The target was a carbohydrate-binding protein from Actinomycetes, possibly a single domain of it: MSTEVTTDEGGGQNVTGIGDGDVLRFDDVDFGATPLTQMIVRVASGAQGGESGIISVRLDSPTGPVVGDLAVASTGGWQSWRTVPGNLRATTGVHTVYVTFASGQPRDFVNLNWVTFGR

The starting binder was a nanobody of 114 residues: DVQLQESGGGLVQAGGSLRLSCAASGSDLNFLIVGWWRQAPGKEREFVARIIGGVDIALADSVKGRFTISIDSAENTLALQMNRLKPEDTAVYYCFALNSGSYWGQGTQVTVSS

Folding the sequences together gives this model.
């Protein structure tokens, strides 16, 4: 997986080439003192062979328990962006966040622009 | 872990019908991504149909209008009804399930004679 210029609002770059078993790591993410209970992702997928998958969030370990997840499927194009919310176990404080990707399929299934957390 | 077992394959003449079943244990199919993929000799495994969360159905273009995918929630089984079968539908059909891990059945052979 790599980065590319995004056509999403706000510009910048998105992560592309995301497939089964890929992992993104974000150090020093501060969830604050009041628990956050929602994860939100900005995704696009041009998958045409039925590729769909699960985006999962894990704290402080890339192999630990899933604290939030959501399913993604084709959005009609690799730059056809959608915002997808999901539930997150109530989380406070500072953590290393691991975003893990599973599809059980050999081809890439998703592009990711950003992930954020809220209430 | 999810365990999957397919049944219902066999030999059928073109124009005929078959119903495949996939018995699942270890998880409720309504909370997974579940589906059917098939592999013909000398070809890559290809998508046939899937359901996400028990409600979001997609089928491959080559089978739309002929195949129907469904979950029997009481029996926790995934079904594929295959109508108007063609010789090009000949393949091993695999049941597939996905949560944080991926799971495949052993496959069931479907052979469509002309």
């Amino acid at each position: 997986m790599s980065t590319e210029v995004t056509t999403d609002e706000g510009g910048g770059q998105n992560v592309t080439g995301i497939g089964d078993g890929d992992v993104l790591r974000f150090d020093d993410v501060d969830f604050g003192a009041t628990p956050l209970t929602q994860m939100i992702v900005r995704v696009a997928s041009g998958a045409q062979g039925g590729e769909s998958g699960i985006i999962s969030v894990r704290l402080d370990s890339p192999t630990g328990p899933v604290v939030g997840d959501l399913a993604v499927a084709s959005t009609g194009g690799w730059q056809s962006w959608r915002t997808v919310p999901g539930n997150l176990r109530a989380t406070t404080g500072v953590h290393t966040v691991y975003v893990t990707f599973a599809s059980g399929q050999p081809r890439d299934f998703v592009n990711l622009n950003w992930v954020t957390f809220g209430r | 872990d999810v365990q999957l077992q397919e049944s219902g394959g066999g030999l059928v003449q073109a124009g005929g019908s078959l119903r495949l079943s996939c018995a699942a244990s270890g998880s409720d199919l309504n909370f997974l991504i579940v589906g059917w993929w098939r592999q013909a000799p000398g070809k890559e495994r290809e998508f046939v149909a899937r359901i996400i969360g028990g409600v979001d159905i997609a089928l491959a273009d080559s089978v739309k209008g002929r195949f129907t995918i469904s979950i029997d929630s009481a029996e926790n089984t995934l079904a594929l009804q295959m109508n108007r079968l063609k010789p090009e539908d000949t393949a091993v059909y695999y049941c597939f399930a996905l949560n944080s891990g991926s799971y495949w059945g052993q496959g069931t052979q479907v052979t469509v004679s002309s």

The site combined strand residues around the target's Gly53, Ile54 and Ala102 with neighbouring glycine-rich loops. The binder met the strands with Ile33 of CDR1 and Leu98 of CDR3. From its framework, Trp37 rested on target Gln105, Phe47 covered target Gly49 and Gly50, and Glu44 formed a salt bridge with target Arg107. Numbering runs sequentially along each chain and follows no antibody scheme. All structures and effects on binding here came from a predictive model, with nothing measured at the bench.

Round one put tyrosine in place of Phe96, a CDR3 residue that lay against target Gly104. Predicted affinity fell, and phenylalanine stayed. The tyrosine only grazed target Ser52 and Gln105, so the added hydroxyl may have pushed the ring off its seat on the glycine.

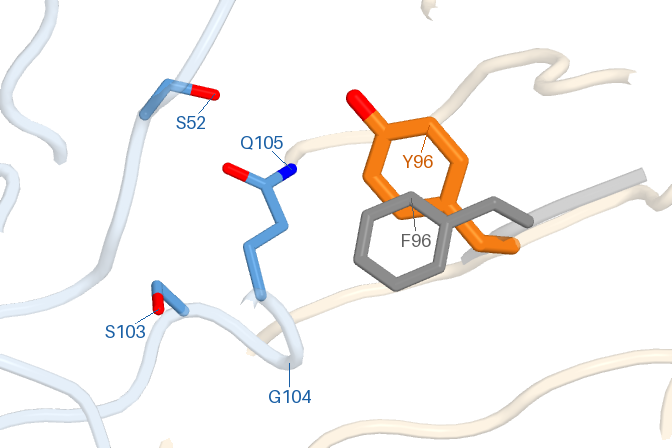
Tyrosine (orange) in place of Phe96 (gray), with target Ser52, Ser103, Gly104 and Gln105 in blue. Each close-up shows one of several predicted models, with close polar atoms joined by dashes; the text counts only contacts that most of the models share.

Round two tried lysine in place of Leu32, which sat in CDR1 without any lasting contact with the target. Predicted affinity rose, and this became the working design. The lysine lay along target Ile54 and Asp69 and formed a salt bridge with the aspartate. Its shape probably suited the spot, offering a hydrocarbon stem to the isoleucine and a positive tip to the carboxylate.

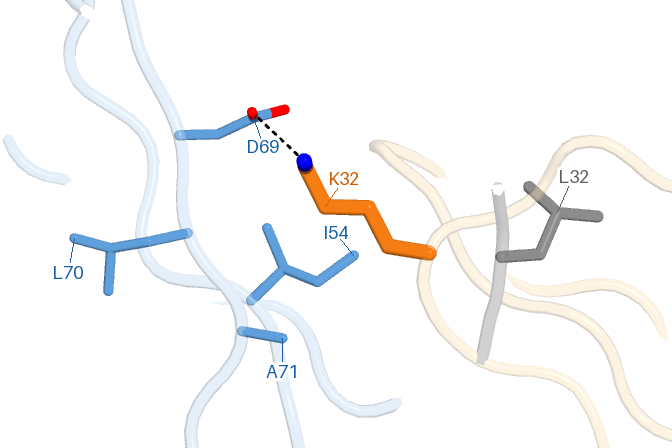
Lysine in place of Leu32, with target Ile54, Asp69, Leu70 and Ala71.

Round three combined threonine in place of Ile33 with asparagine in place of Ser102. The isoleucine had nestled against target Ser52, Gly53 and Ala71, while the CDR3 serine brushed target Gly104. Predicted affinity fell sharply, and the variant could not be placed reliably on the target. Losing hydrophobic surface at binder position 33 was a plausible cause, though either substitution could have been responsible.

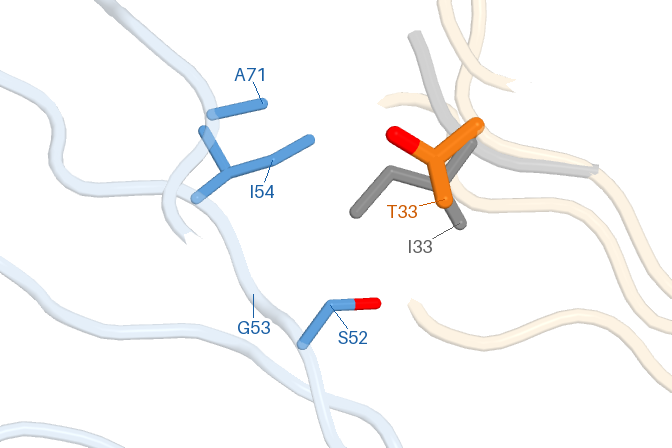
Threonine in place of Ile33, overlaid on the earlier pose, with target Ser52, Gly53, Ile54 and Ala71.

Next came asparagine in place of the binder's own Gly53, a CDR2 residue with no persistent partner on the target. Predicted affinity rose, and the substitution was carried forward. The asparagine found no regular partner either, so the contacts did not explain the gain.

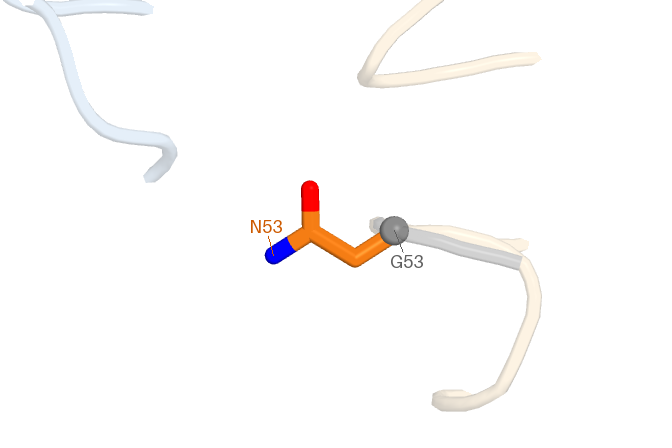
Asparagine in place of binder Gly53, with no target residue near enough to draw.

In round five, tyrosine went in place of Arg50, which reached from CDR2 just far enough to skim target Ser52 and Ala73. The result was a steep fall in predicted affinity, with no convincing binding mode. Such light contacts hardly accounted for so large a loss.

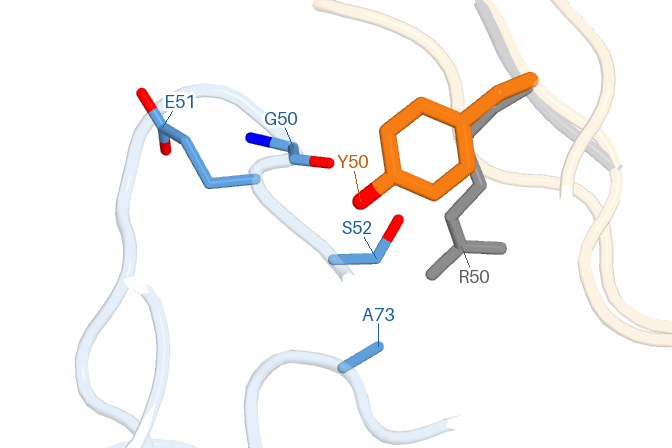
Tyrosine in place of Arg50, overlaid on the earlier pose, with target Gly50, Glu51, Ser52 and Ala73.

Round six placed glutamate in place of Leu98, whose side chain had covered target Gly53, Ile54, Ala102 and Ser103. Predicted affinity fell a long way. The glutamate gained a hydrogen bond to the backbone of target Gly104 but retained only the packing against Ile54. That bond probably could not repay the lost packing and the cost of stripping water from a charge.

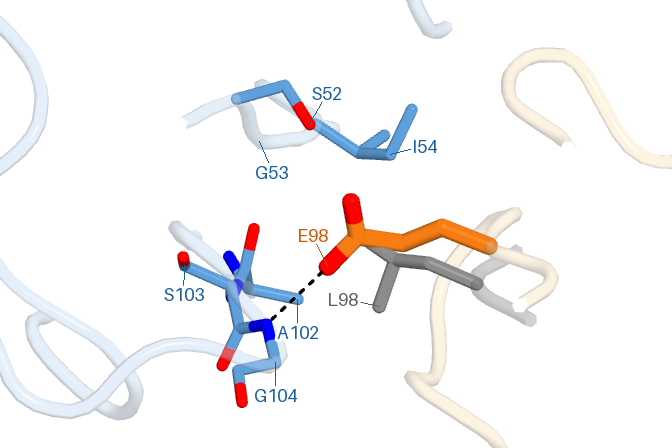
Glutamate in place of Leu98, with target Gly53, Ile54, Ala102, Ser103 and Gly104.

Round seven restored leucine in place of Lys32, which had been touching target Ile54 and pairing with Asp69. Predicted affinity fell, so the working design kept its lysine. Leucine again failed to engage the target steadily, supporting the idea that reach and positive charge mattered here.

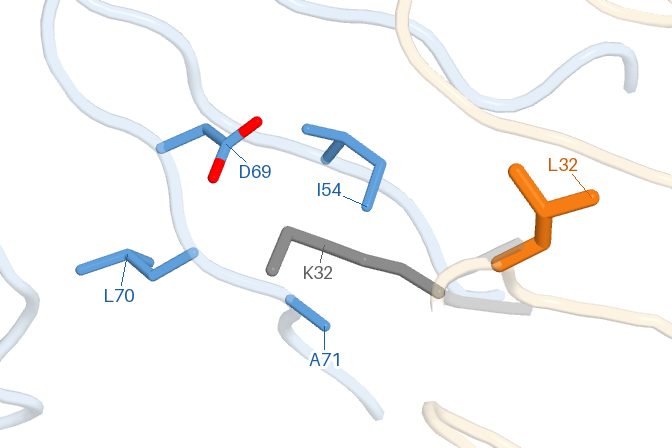
Leucine in place of Lys32, with target Ile54, Asp69, Leu70 and Ala71.

The eighth round tested leucine in place of Ile33, the residue seated on target Ser52, Gly53 and Ala71. Predicted affinity fell markedly. Of those partners, leucine held only Ser52. The two side chains are equal in size and similarly hydrophobic, so shape was the likely issue: isoleucine branches next to the backbone, where its bulk may have fitted the flat surface left by the target's glycine.

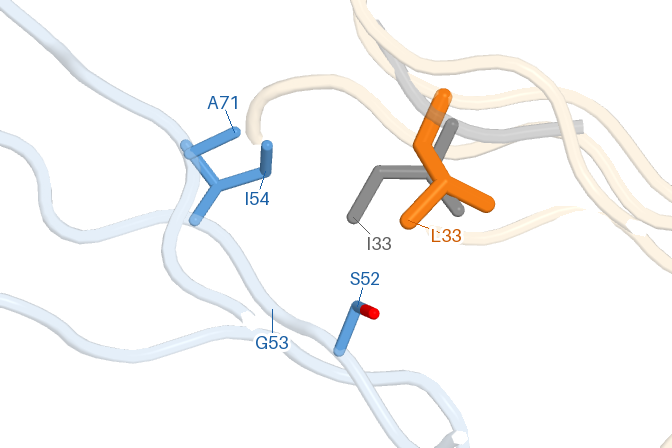
Leucine in place of Ile33, with target Ser52, Gly53, Ile54 and Ala71.

Round nine brought glutamate in place of Ser102, which had only a glancing contact with target Gly104. There was a large fall in predicted affinity, and no dependable complex emerged. A longer, acidic side chain might have been crowded there or repelled by nearby target Asp20, but that remained conjecture.

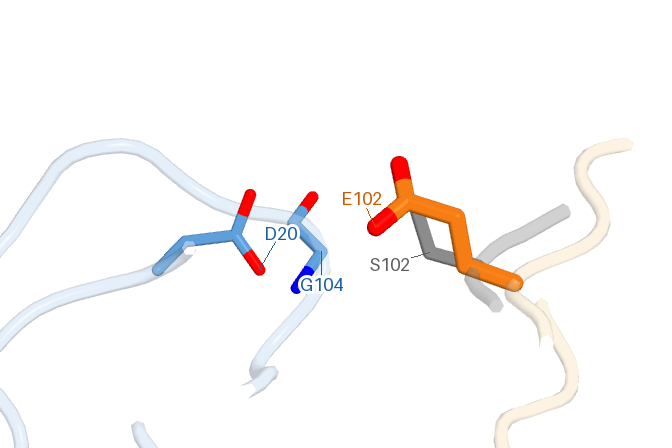
Glutamate in place of Ser102, with target Asp20 and Gly104.

Round ten paired histidine in place of Ile33 with valine in place of Asn99. The isoleucine had rested on target Ser52, Gly53 and Ala71, and the CDR3 asparagine had lightly met target Ile54 and Ala102. Predicted affinity fell heavily, leaving the binder's position uncertain. A polar ring seemed a poor match where even leucine had fared badly, although the valine's share was unknown.

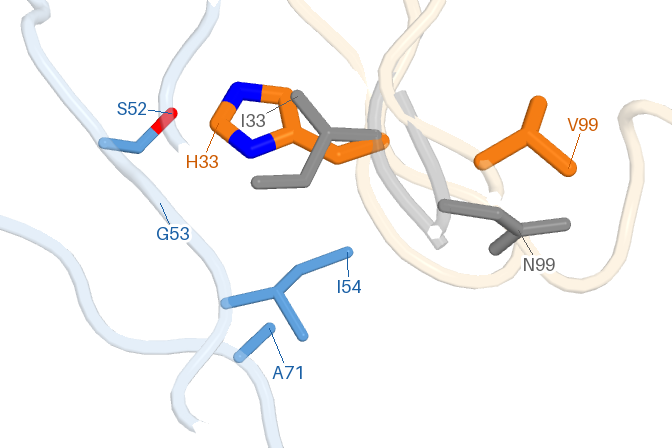
Histidine and valine in place of Ile33 and Asn99, overlaid on the earlier pose, with target Ser52, Gly53, Ile54 and Ala71.

Proline in place of Leu98 followed, changing the binder's contact with target Gly53, Ile54, Ala102 and Ser103. Predicted affinity fell steeply, and the model settled on no clear arrangement. Proline lacks leucine's reach and restricts the backbone, so it may have both uncovered the patch and distorted CDR3.

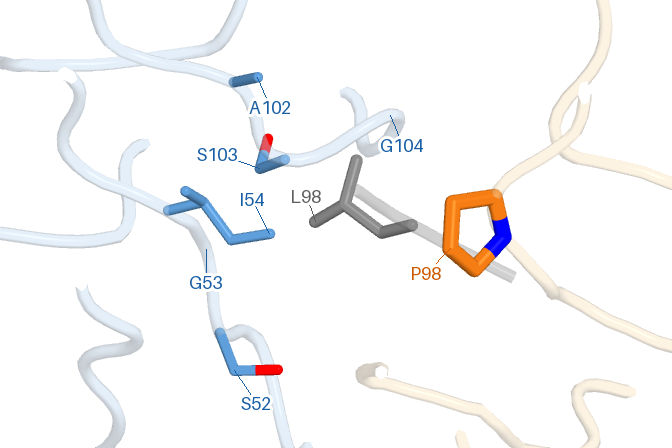
Proline in place of Leu98, overlaid on the earlier pose, with target Gly53, Ile54, Ala102 and Ser103.

Round twelve used leucine in place of Ile33 together with glycine in place of Ser102. The former residue had lain on target Ser52, Gly53 and Ala71, and the latter had grazed target Gly104. Predicted affinity fell far below that of the working design, with no trustworthy placement. Leucine had already been costly alone, and the glycine evidently did not rescue it.

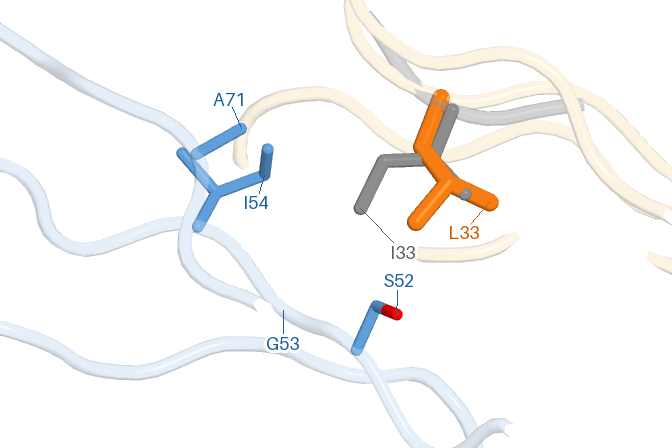
Leucine in place of Ile33, with target Ser52, Gly53, Ile54 and Ala71.

Round thirteen put valine in place of Arg50, at the fringe of target Ser52 and Ala73. Predicted affinity fell sharply, and the complex was again poorly defined. With both an aromatic and a small aliphatic replacement disfavoured, the arginine perhaps contributed through its charge or by supporting the binder's own loops.

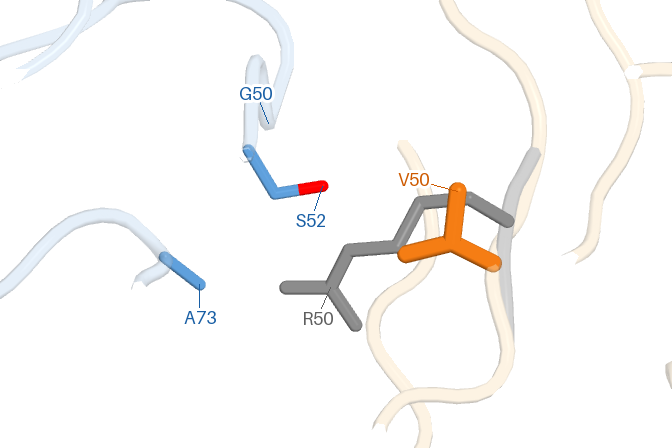
Valine in place of Arg50, with target Gly50, Ser52 and Ala73.

Round fourteen introduced arginine in place of Lys32, the partner of target Ile54 and Asp69, and leucine in place of Phe96, which lay on target Gly104. Predicted affinity rose, and both entered the working design. Arginine preserved the packing and salt bridge and also reached target Leu70. The new leucine merely brushed target Ser103, while binder Leu98 lost its packing on target Gly53 and Ala102. Arginine's broader contact was an attractive explanation, but neither substitution was tested alone.

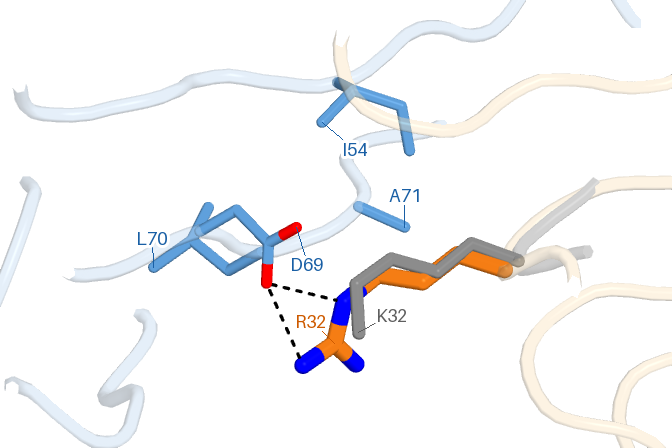
Arginine in place of Lys32, with target Ile54, Asp69, Leu70 and Ala71.

Then came isoleucine in place of Leu96, whose only contact was that light one with target Ser103. Predicted affinity fell greatly, and the variant was set aside. Isoleucine touched the same serine just as faintly, and binder Arg32 even gained a hydrogen bond to the backbone of target Asp69. The contacts left this loss unexplained.

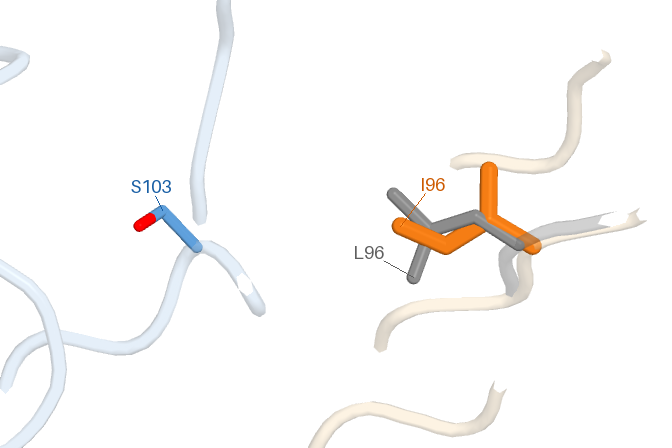
Isoleucine in place of Leu96, with target Ser103.

Round sixteen tried aspartate in place of Arg32, which stretched over target Ile54, Asp69 and Leu70. Predicted affinity fell drastically, and no credible binding mode remained. A short, negative side chain would have forfeited the salt bridge and probably repelled target Asp69.

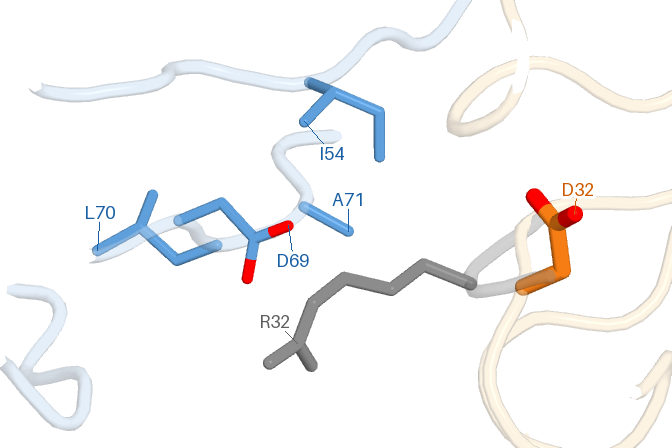
Aspartate in place of Arg32, overlaid on the earlier pose, with target Ile54, Asp69, Leu70 and Ala71.

Round seventeen joined isoleucine in place of Leu96 to arginine in place of Gly101. These CDR3 residues had skimmed target Ser103 and Ala102, respectively. Predicted affinity rose, and the pair was kept. Contacts stayed faint, between the isoleucine and target Ser103 and Gly104, and between the arginine and target Ala102. Because isoleucine alone had done so poorly, the arginine made the difference in this setting, possibly by stiffening CDR3 or through its charge.

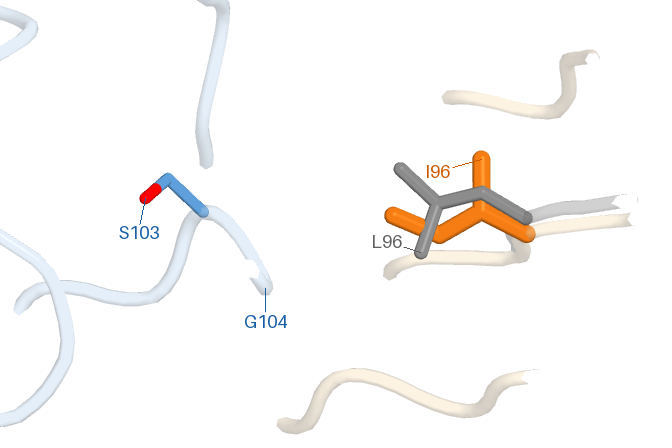
Isoleucine in place of Leu96, with target Ser103 and Gly104.

Round eighteen combined leucine in place of Ile33 with tyrosine in place of Leu98. By then Ile33 sat against target Ser52, Gly53, Ile54 and Ala71, and Leu98 against target Ile54 and Ser103. Predicted affinity fell severely, and the binder had no well-defined position. Reshaping both residues probably spoiled the fit around target Ile54, though the tyrosine's own effect could not be separated.

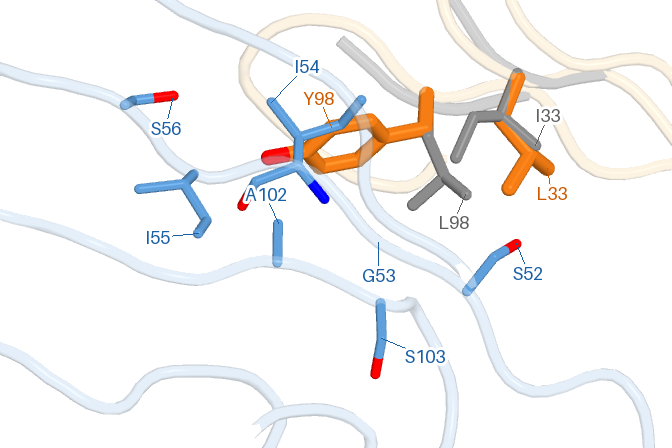
Tyrosine and leucine in place of Leu98 and Ile33, overlaid on the earlier pose, with target Ser52 through Ser56, Ala102 and Ser103.

The best design was that of round seventeen, carrying Arg32, Asn53, Ile96 and Arg101. Its interface was modelled with confidence, and its predicted affinity stood far above that of the start. Its sequence was: DVQLQESGGGLVQAGGSLRLSCAASGSDLNFRIVGWWRQAPGKEREFVARIINGVDIALADSVKGRFTISIDSAENTLALQMNRLKPEDTAVYYCIALNSRSYWGQGTQVTVSS

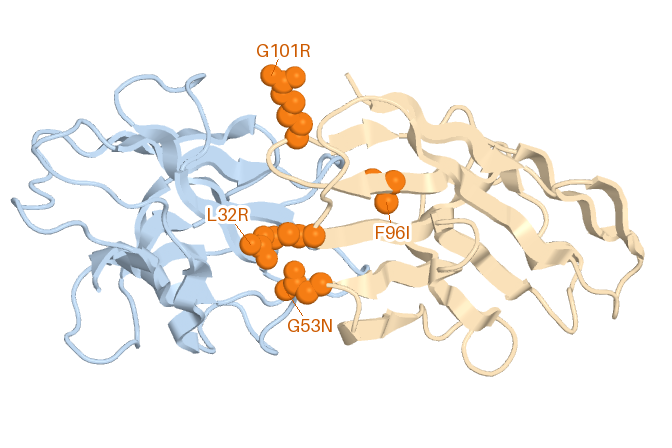
The whole final complex, target pale blue and binder pale orange, with side chains that differ from the start as orange spheres.

For this target, the predictions favoured a closely fitted hydrophobic centre flanked by salt bridges. The centre called for isoleucine at binder position 33 and leucine at 98, both meeting target Ile54. On one flank, a long, positive side chain at binder position 32 paired with target Asp69, and on another, binder Glu44 paired with target Arg107. Framework aromatics completed the interface, with Trp37 on target Gln105, Phe47 on target Gly49 and Gly50, and Trp104 lying against target Gly104 and hydrogen bonding to its backbone, although no framework contact was varied.

The predictions also favoured the binder's Arg50 and Asn53 despite their scant contact, and Ile96 only when accompanied by Arg101. They argued against acidic residues at binder positions 32, 98 and 102, tyrosine at 96, proline at 98, and even so modest a change as leucine at 33.